# Fitting a nanobody to MJ0742

A tyrosine near the start of a helix is the landmark of this site on MJ0742, an uncharacterized protein from Methanocaldococcus jannaschii. Its ring offers a nanobody a surface to rest against, and its hydroxyl and backbone offer hydrogen bonds. All structures and binding outcomes here are computed predictions, not laboratory measurements.

Target sequence: MKNEVFFGEGMKVVKEKYPDLYDIIVKLNDTVFTGKTLDYKTQKLIAIGIVASRCDEVAIEKQMKSAMKELGITKEEIADVLRVVLLTSGMPAFTKAMKILEKL

Starting nanobody: EVQLVESGGGLVQPGGSLRLSCAASGFTSSGGLLGWFRQAPGQEREFVAWIDWRGGSTYYSDSAKGRFTISRDNAKNTVYLQMNSLKPEDTGVYFCAKLHGFFLFGDPIYSWGQGTQVTVSS

Co-folded model of the target and the binder:
């Protein structure tokens, strides 16, 4: 149990029913997060911008929480990302993401 | 598949030091992060430190900064956590972890070791 990989509910199904696809997905993640010049922290900030622009409140909260707890990313750094989201994706995306950030 | 085996835990007095080791195997890609979490009795697992697999970037929790140093030996595929100035609040099970990354919906993909007990007490 403690050796299990944590995933969302959908990925548990993929691991059980399509283990070959699951293995490819894990290797893809390993490859993507071996950035040639950008570190994992920078890629995480990009991901926050992407999920905020999609207004996916669950993903926004998960990405912000892990960024703050595990990478030392500050609320101020996340707010700088959200300034770009405001410009590029509009007020609803910005407002939803800022509300989530304030509660963290 | 991915296997992580911790060692180096034990009982130590406050102010003491321990060095944890994590032997990693079973992954073919070098991506993501390797590091350590800990879990005190009755508490949730808490982040301690990450190192990128190439050794360039390190990340520490606030409680670990200045006291703990994470490092790795790529030839041995092993990650170390040097813990100095240990305090009773550092007591817990220390888990080696590999962060493979995350999906767009925010769920991280971890592989975990079995854990090694660290006890800091008089």
């Amino acid at each position: 149990m403690k050796n299990e990989v944590f995933f969302g509910e959908g990925m548990k199904v993929v691991k059980e029913k399509y283990p070959d696809l699951y293995d490819i997905i894990v290797k893809l993640n390993d490859t993507v997060f071996t950035g040639k010049t950008l570190d994992y922290k920078t890629q995480k900030l990009i991901a926050i911008g992407i999920v905020a622009s999609r207004c996916d409140e669950v993903a926004i909260e998960k990405q912000m929480k892990s960024a703050m707890k595990e990478l030392g990313i500050t609320k101020e750094e996340i707010a700088d990302v959200l300034r770009v989201v405001l410009l590029t994706s509009g007020m609803p995306a910005f407002t939803k993401a800022m509300k989530i950030l304030e509660k963290l | 598949e991915v296997q992580l085996v911790e060692s180096g835990g034990g009982l130590v007095q406050p102010g003491g030091s321990l060095r944890l080791s994590c032997a990693a195997s079973g992954f073919t890609s070098s991506g993501g992060l390797l590091g350590w979490f800990r879990q005190a009795p009755g508490q949730e697992r808490e982040f301690v430190a990450w190192i990128d697999w190439r050794g360039g970037s390190t990340y520490y929790s606030d409680s670990a900064k200045g006291r703990f140093t994470i490092s790795r030996d790529n030839a041995k595929n092993t990650v170390y956590l040097q813990m100095n100035s240990l305090k009773p609040e550092d007591t817990g099970v220390y888990f080696c972890a590999k962060l493979h990354g995350f999906f767009l919906f925010g769920d991280p993909i971890y592989s975990w070791g079995q854990g090694t007990q660290v006890t800091v007490s008089s």

Numbering runs sequentially along each chain, not by an antibody scheme. At the start, that tyrosine, target Tyr40, touches binder Leu33, Leu99 and Phe102. Each trial mutates the best design so far and is compared with it.

## Trial 1: T28Y, W50R, L104D, P108Y

With T28Y, W50R, L104D and P108Y, the nanobody is predicted to bind far worse, and the set is dropped. No reliable pose remains, so only the old contacts offer clues. Binder Trp50 in CDR2 had packed against and hydrogen-bonded to target Glu70, while Leu104 in CDR3 lay on target Ile50 and Val51. Charge may be costly at either position, but no single mutation is isolated.

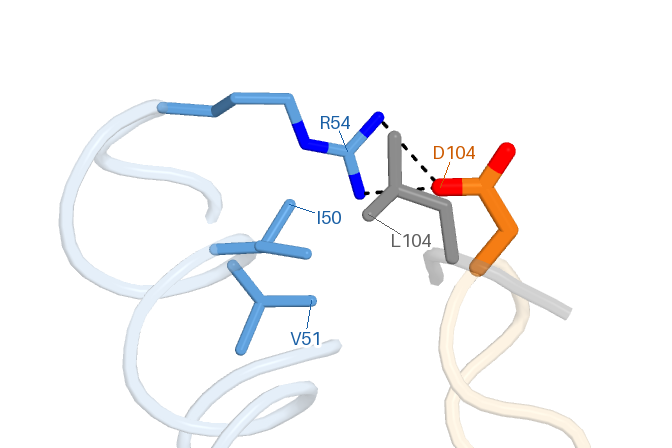
L104D beside target Ile50, Val51 and Arg54, with the old side chain gray, the new one orange and target residues blue. Each close-up shows one of several predicted models, with close polar atoms joined by dashes; only those that persist from model to model count as bonds in the text.

## Trial 2: L34M, P108E

L34M and P108E are predicted to stabilize the complex, and both are kept. In CDR3, Pro108 only grazed target Phe6 and Phe7, whereas glutamate forms a salt bridge with target Lys44 and a hydrogen bond to Ser66. Binder position 34 has no steady target contact before or after, though an indirect effect on CDR1 is possible.

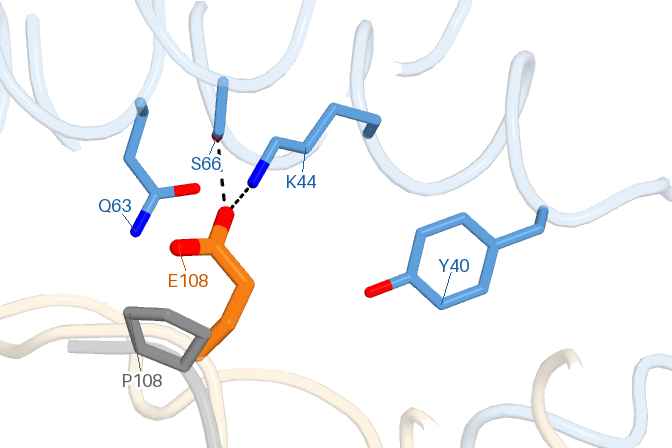
P108E among target Tyr40, Lys44, Gln63 and Ser66.

## Trial 3: L99F, S111Y

The CDR3 pair L99F and S111Y is predicted to destabilize the complex and is discarded. Binder Phe99 still rests on target Tyr40, and Tyr111 settles against target Asn3 and Val5. However, the pose shifts, and binder Gly31 and Gly32 lose their backbone hydrogen bonds to target Thr34 and Phe33. The added bulk may gain packing at CDR1's expense.

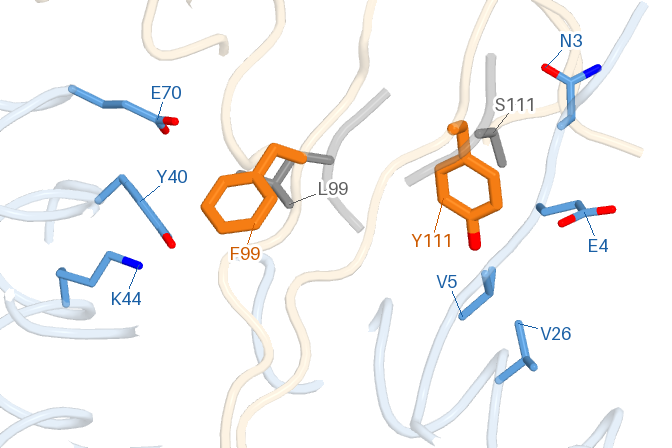
S111Y and L99F with target Asn3, Val5 and Tyr40.

## Trial 4: G32T, H100T

A design carrying G32T and H100T is predicted to bind far worse and is set aside, with no dependable pose. Binder Gly32 had bonded backbone to backbone with target Phe33, and His100 had lain against target Val26 and Asp30, hydrogen-bonding to the latter. Threonine may be too bulky for the first role or too short for the second.

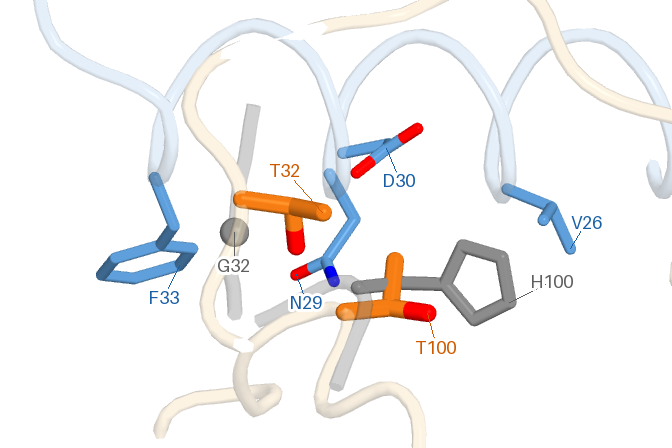
H100T and G32T near target Val26, Asn29, Asp30 and Phe33.

## Trial 5: S30H, W50F

S30H and W50F leave predicted binding about the same and are not adopted. Binder position 30 still only brushes target Thr34. Binder Phe50 keeps the packing against target Glu70 without tryptophan's hydrogen bond, which suggests that the ring matters more than the bond.

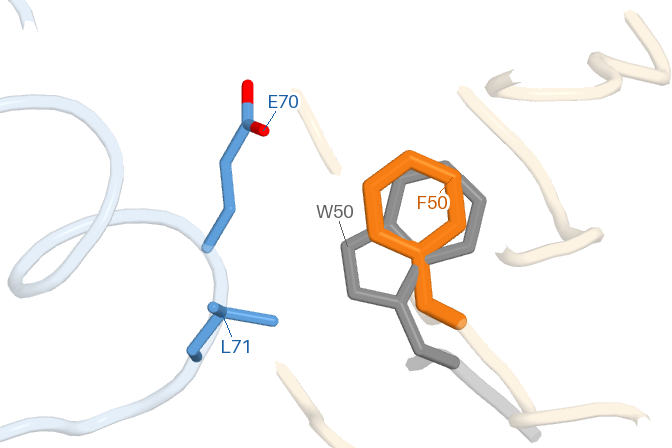
W50F beside target Glu70 and Leu71.

## Trial 6: D52E, L99N

After D52E and L99N, the nanobody is predicted to bind better, and both mutations carry forward. Asp52 in CDR2 had no steady partner. The longer glutamate reaches target Asp39 and Tyr40 and hydrogen-bonds to the Tyr40 backbone, despite the like charge of Asp39. Binder Asn99 replaces packing on that tyrosine with a hydrogen bond, and binder Glu108 also bonds to it. Polar recognition of the tyrosine plausibly explains the pair's gain.

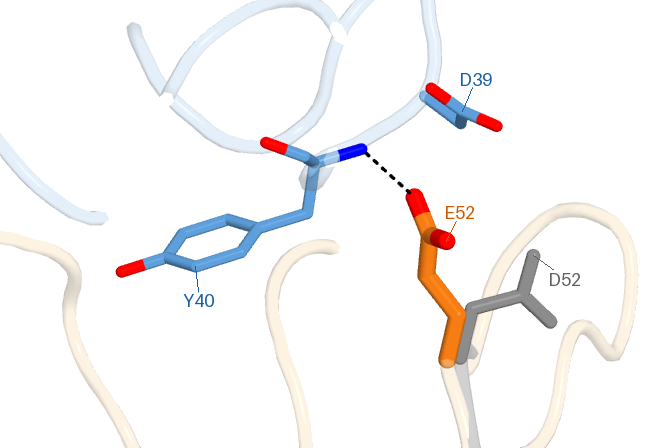
D52E next to target Asp39 and Tyr40.

## Trial 7: S29L, R54N, G55R, L104A

Together, S29L, R54N, G55R and L104A make little difference to predicted stability, so none is retained. Binder Arg54 had bonded to the backbone of target Gly35 and Lys36. Now Asn54 lies on target Thr34, while binder Arg55 bonds to the backbone of target Gly35 and Thr37. Binder Leu29 forfeits serine's hydrogen bonds to target Asp30 and Thr34, and Ala104 gives up an already faint contact. Gains and losses may cancel.

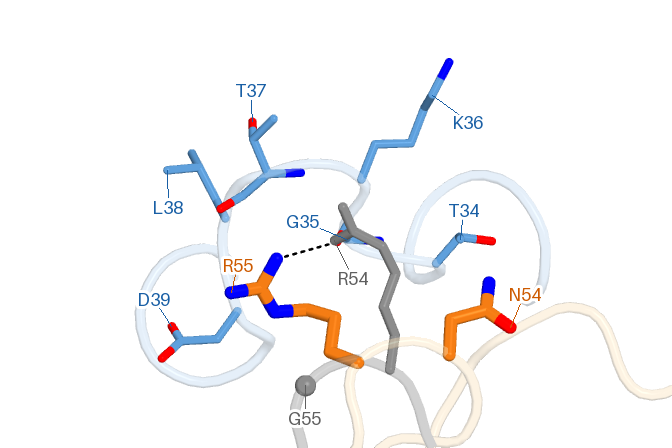
G55R and R54N along target Thr34 to Asp39.

## Trial 8: W50R, E108F

W50R with E108F is predicted to destabilize the complex severely, and the pair is rejected. No trustworthy pose emerges. The mutations remove both the ring on target Glu70 and the carboxylate paired with target Lys44. W50R also featured in the large loss of trial 1, making it a suspect, although it is not tested alone.

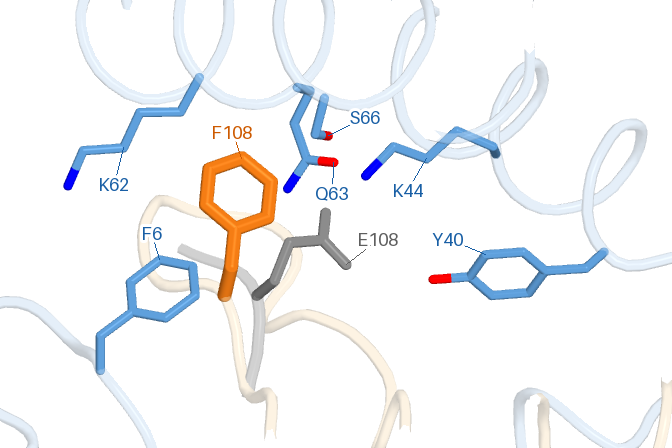
E108F with target Tyr40, Lys44 and Ser66.

## Trial 9: F103Y, L104I

The F103Y and L104I variant is predicted to bind worse, with some doubt, and is left behind. Binder Ile104 gains packing against target Ala47, Ile50 and Val51. Binder Tyr103, however, leaves target Met11 and Ile25 for Phe7, and its backbone bonds to target Gln63. The added hydroxyl may suit the original nonpolar patch poorly.

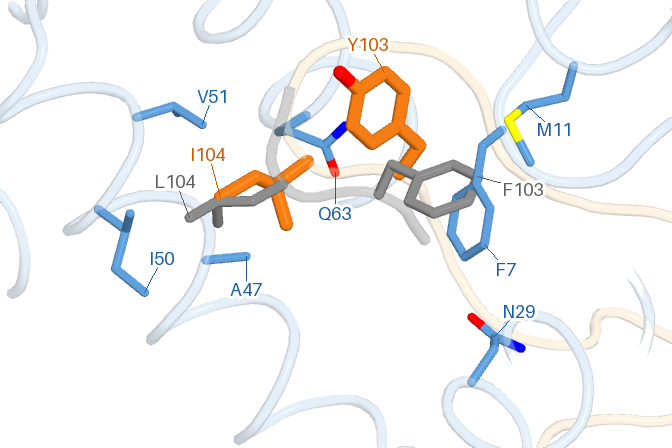
L104I and F103Y with target Phe7, Met11, Ala47, Ile50 and Val51.

## Trial 10: L104Y, D107M

For L104Y and D107M, predicted binding is essentially unchanged, and the best design so far stands. Binder Tyr104 packs against target Val51 and hydrogen-bonds to target Arg54 and Asp56. Binder Met107 turns to target Asn3 and Val5, surrendering aspartate's salt bridge with target Lys62 and its bond to the Gly8 backbone. One change may offset the other.

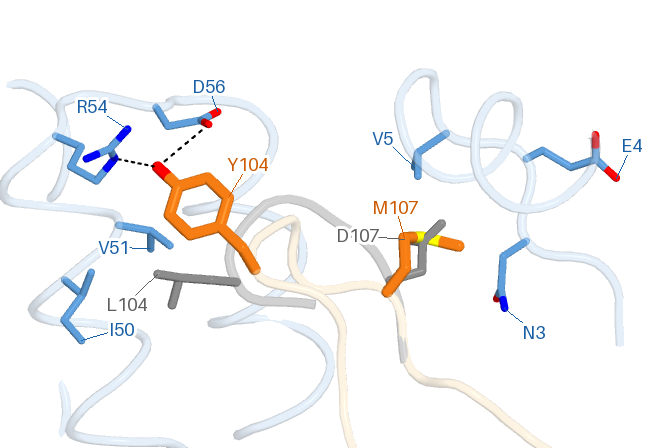
L104Y and D107M with target Asn3, Val5, Val51, Arg54 and Asp56.

## Trial 11: R54N, N99H, E108G, I109L

R54N, N99H, E108G and I109L are predicted to leave the complex about as stable, and are not kept. Binder His99 preserves a hydrogen bond to target Tyr40, and Leu109 adds packing on target Phe7, Tyr22 and Val26. This may compensate for the bonds to the target loop lost with binder Arg54 and the salt bridge lost with Glu108.

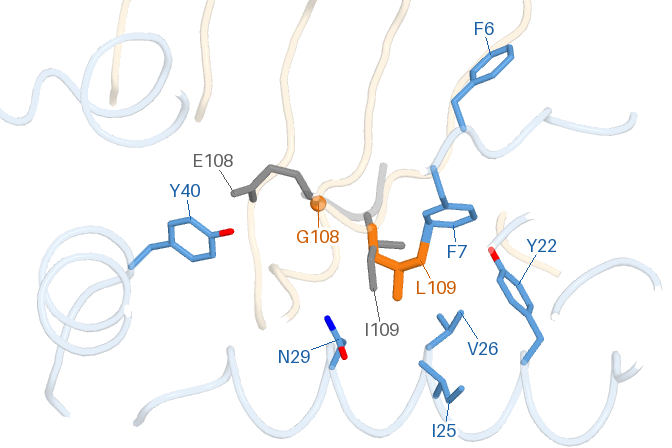
I109L and E108G near target Phe7, Tyr22, Val26 and Asn29.

## Trial 12: N99P, E108P

With N99P and E108P, the nanobody is predicted to bind about as well, and neither proline is adopted. Both binder positions lose their hydrogen bonds to target Tyr40, and the bridge to target Lys44 disappears. New backbone bonds, from binder Gly32 to target Thr34 and binder His100 to target Asp30, may compensate. Alternatively, the lost bonds may be worth less than they appear.

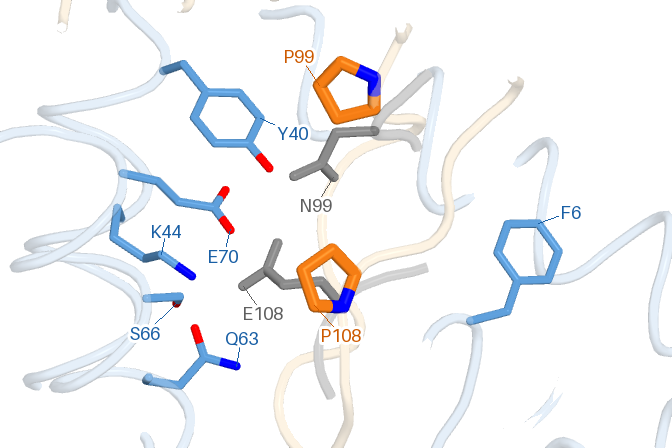
E108P and N99P with target Tyr40, Lys44 and Ser66.

## Trial 13: E52D, E108P

The reversions E52D and E108P have no clear effect on predicted binding, so both glutamates stay. Binder Asp52 lets go of target Asp39 and Tyr40, and Pro108 merely skims target Phe6 and Phe7. A salt bridge appears between binder Arg45 and target Glu4, but the contacts do not readily explain the tie. The result cautions against crediting the glutamates alone for the earlier gains.

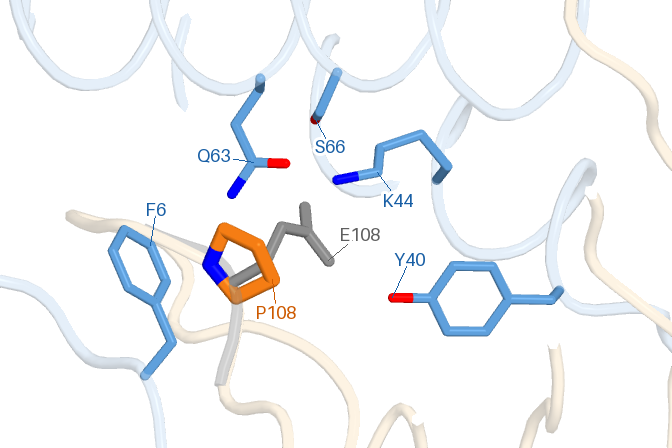
E108P beside target Phe6, Tyr40, Lys44 and Ser66.

## Trial 14: R54N, G55R, L104A, F105D

Combining R54N, G55R, L104A and F105D is predicted to stabilize the complex, and all four are kept. Binder Asn54 rests on target Thr34, while Arg55 hydrogen-bonds to the backbone of target Gly35, Thr37 and Leu38, a natural role for a guanidinium group. The backbone of binder Ala104 bonds to target Arg54, on which binder Phe105 had packed. Its replacement, Asp105, only grazes target Ala59 and Lys62.

Trial 7 shares three of these mutations and was neutral. The difference lies in retaining binder Ser29, adding Asp105, or both.

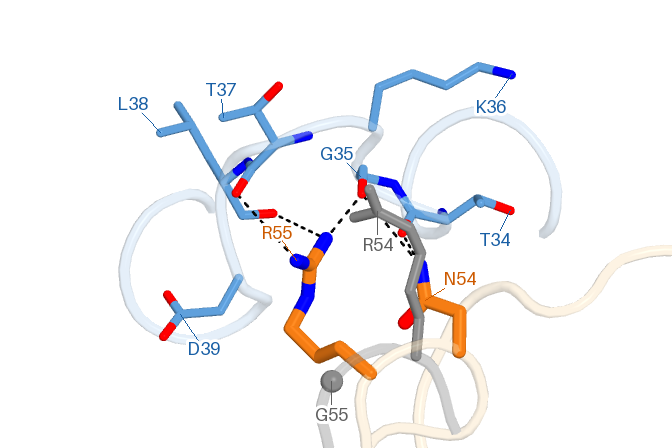
R54N and G55R beside target Thr34, Gly35, Thr37 and Leu38.

## Trial 15: G31L, E52V, R55F, F103Y

G31L, E52V, R55F and F103Y probably worsen predicted binding and are not carried forward. Binder Leu31 finds no steady partner, Val52 loses the bond to target Tyr40, and Phe55 covers target Thr37 to Asp39 without arginine's hydrogen bonds. Binder Tyr103 again leaves target Met11 and Ile25, echoing trial 9, though any of these changes could contribute.

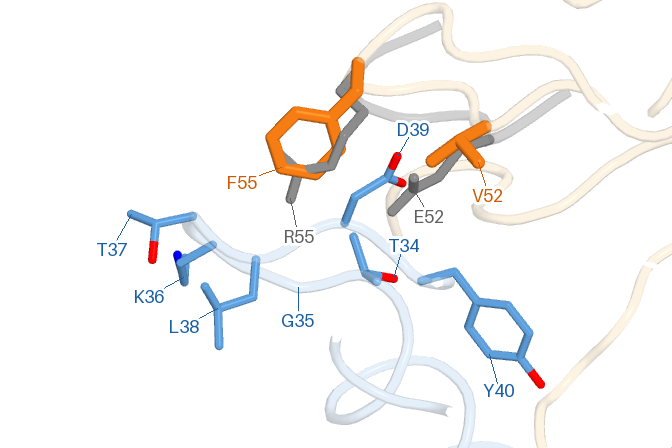
R55F and E52V along target Thr34 to Tyr40.

## The resulting design

The overall best design comes from trial 14 and carries L34M, D52E, R54N, G55R, L99N, L104A, F105D and P108E. It is predicted to bind far better than the starting nanobody, with moderate confidence in the modelled interface.

Final sequence: EVQLVESGGGLVQPGGSLRLSCAASGFTSSGGLMGWFRQAPGQEREFVAWIEWNRGSTYYSDSAKGRFTISRDNAKNTVYLQMNSLKPEDTGVYFCAKNHGFFADGDEIYSWGQGTQVTVSS

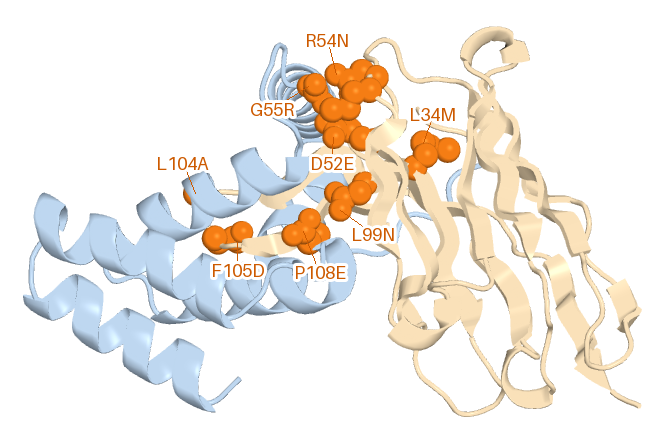
The whole final complex, with the target pale blue, the binder pale orange and side chains that differ from the start as orange spheres.

## What this target wants

The predictions favor a binder that keeps its rings in place: Phe102 against target Phe33, Lys44 and Ala47, Phe103 on target Met11 and Ile25, His100 at target Val26 and Asp30, and tryptophan or phenylalanine at position 50 against target Glu70. Phe102 is never varied, so its role is inferred from contacts alone.

Around these, they favor polar side chains that reach the target's backbone, namely binder Ser29, Glu52 and Arg55. Binder Lys98, Asp107 and Glu108 pair with target Asp30, Lys62 and Lys44, respectively. Glu52, Asp107 and Glu108 can each be replaced in some combinations at little predicted cost. Binder position 99 accepts asparagine, histidine or proline, and position 104 accepts side chains from alanine to tyrosine.

The binder mutations to avoid, all judged in company with others, are arginine at 50, tyrosine at 103, threonines at 32 and 100 together, and added aromatic bulk at 99 and 111 together.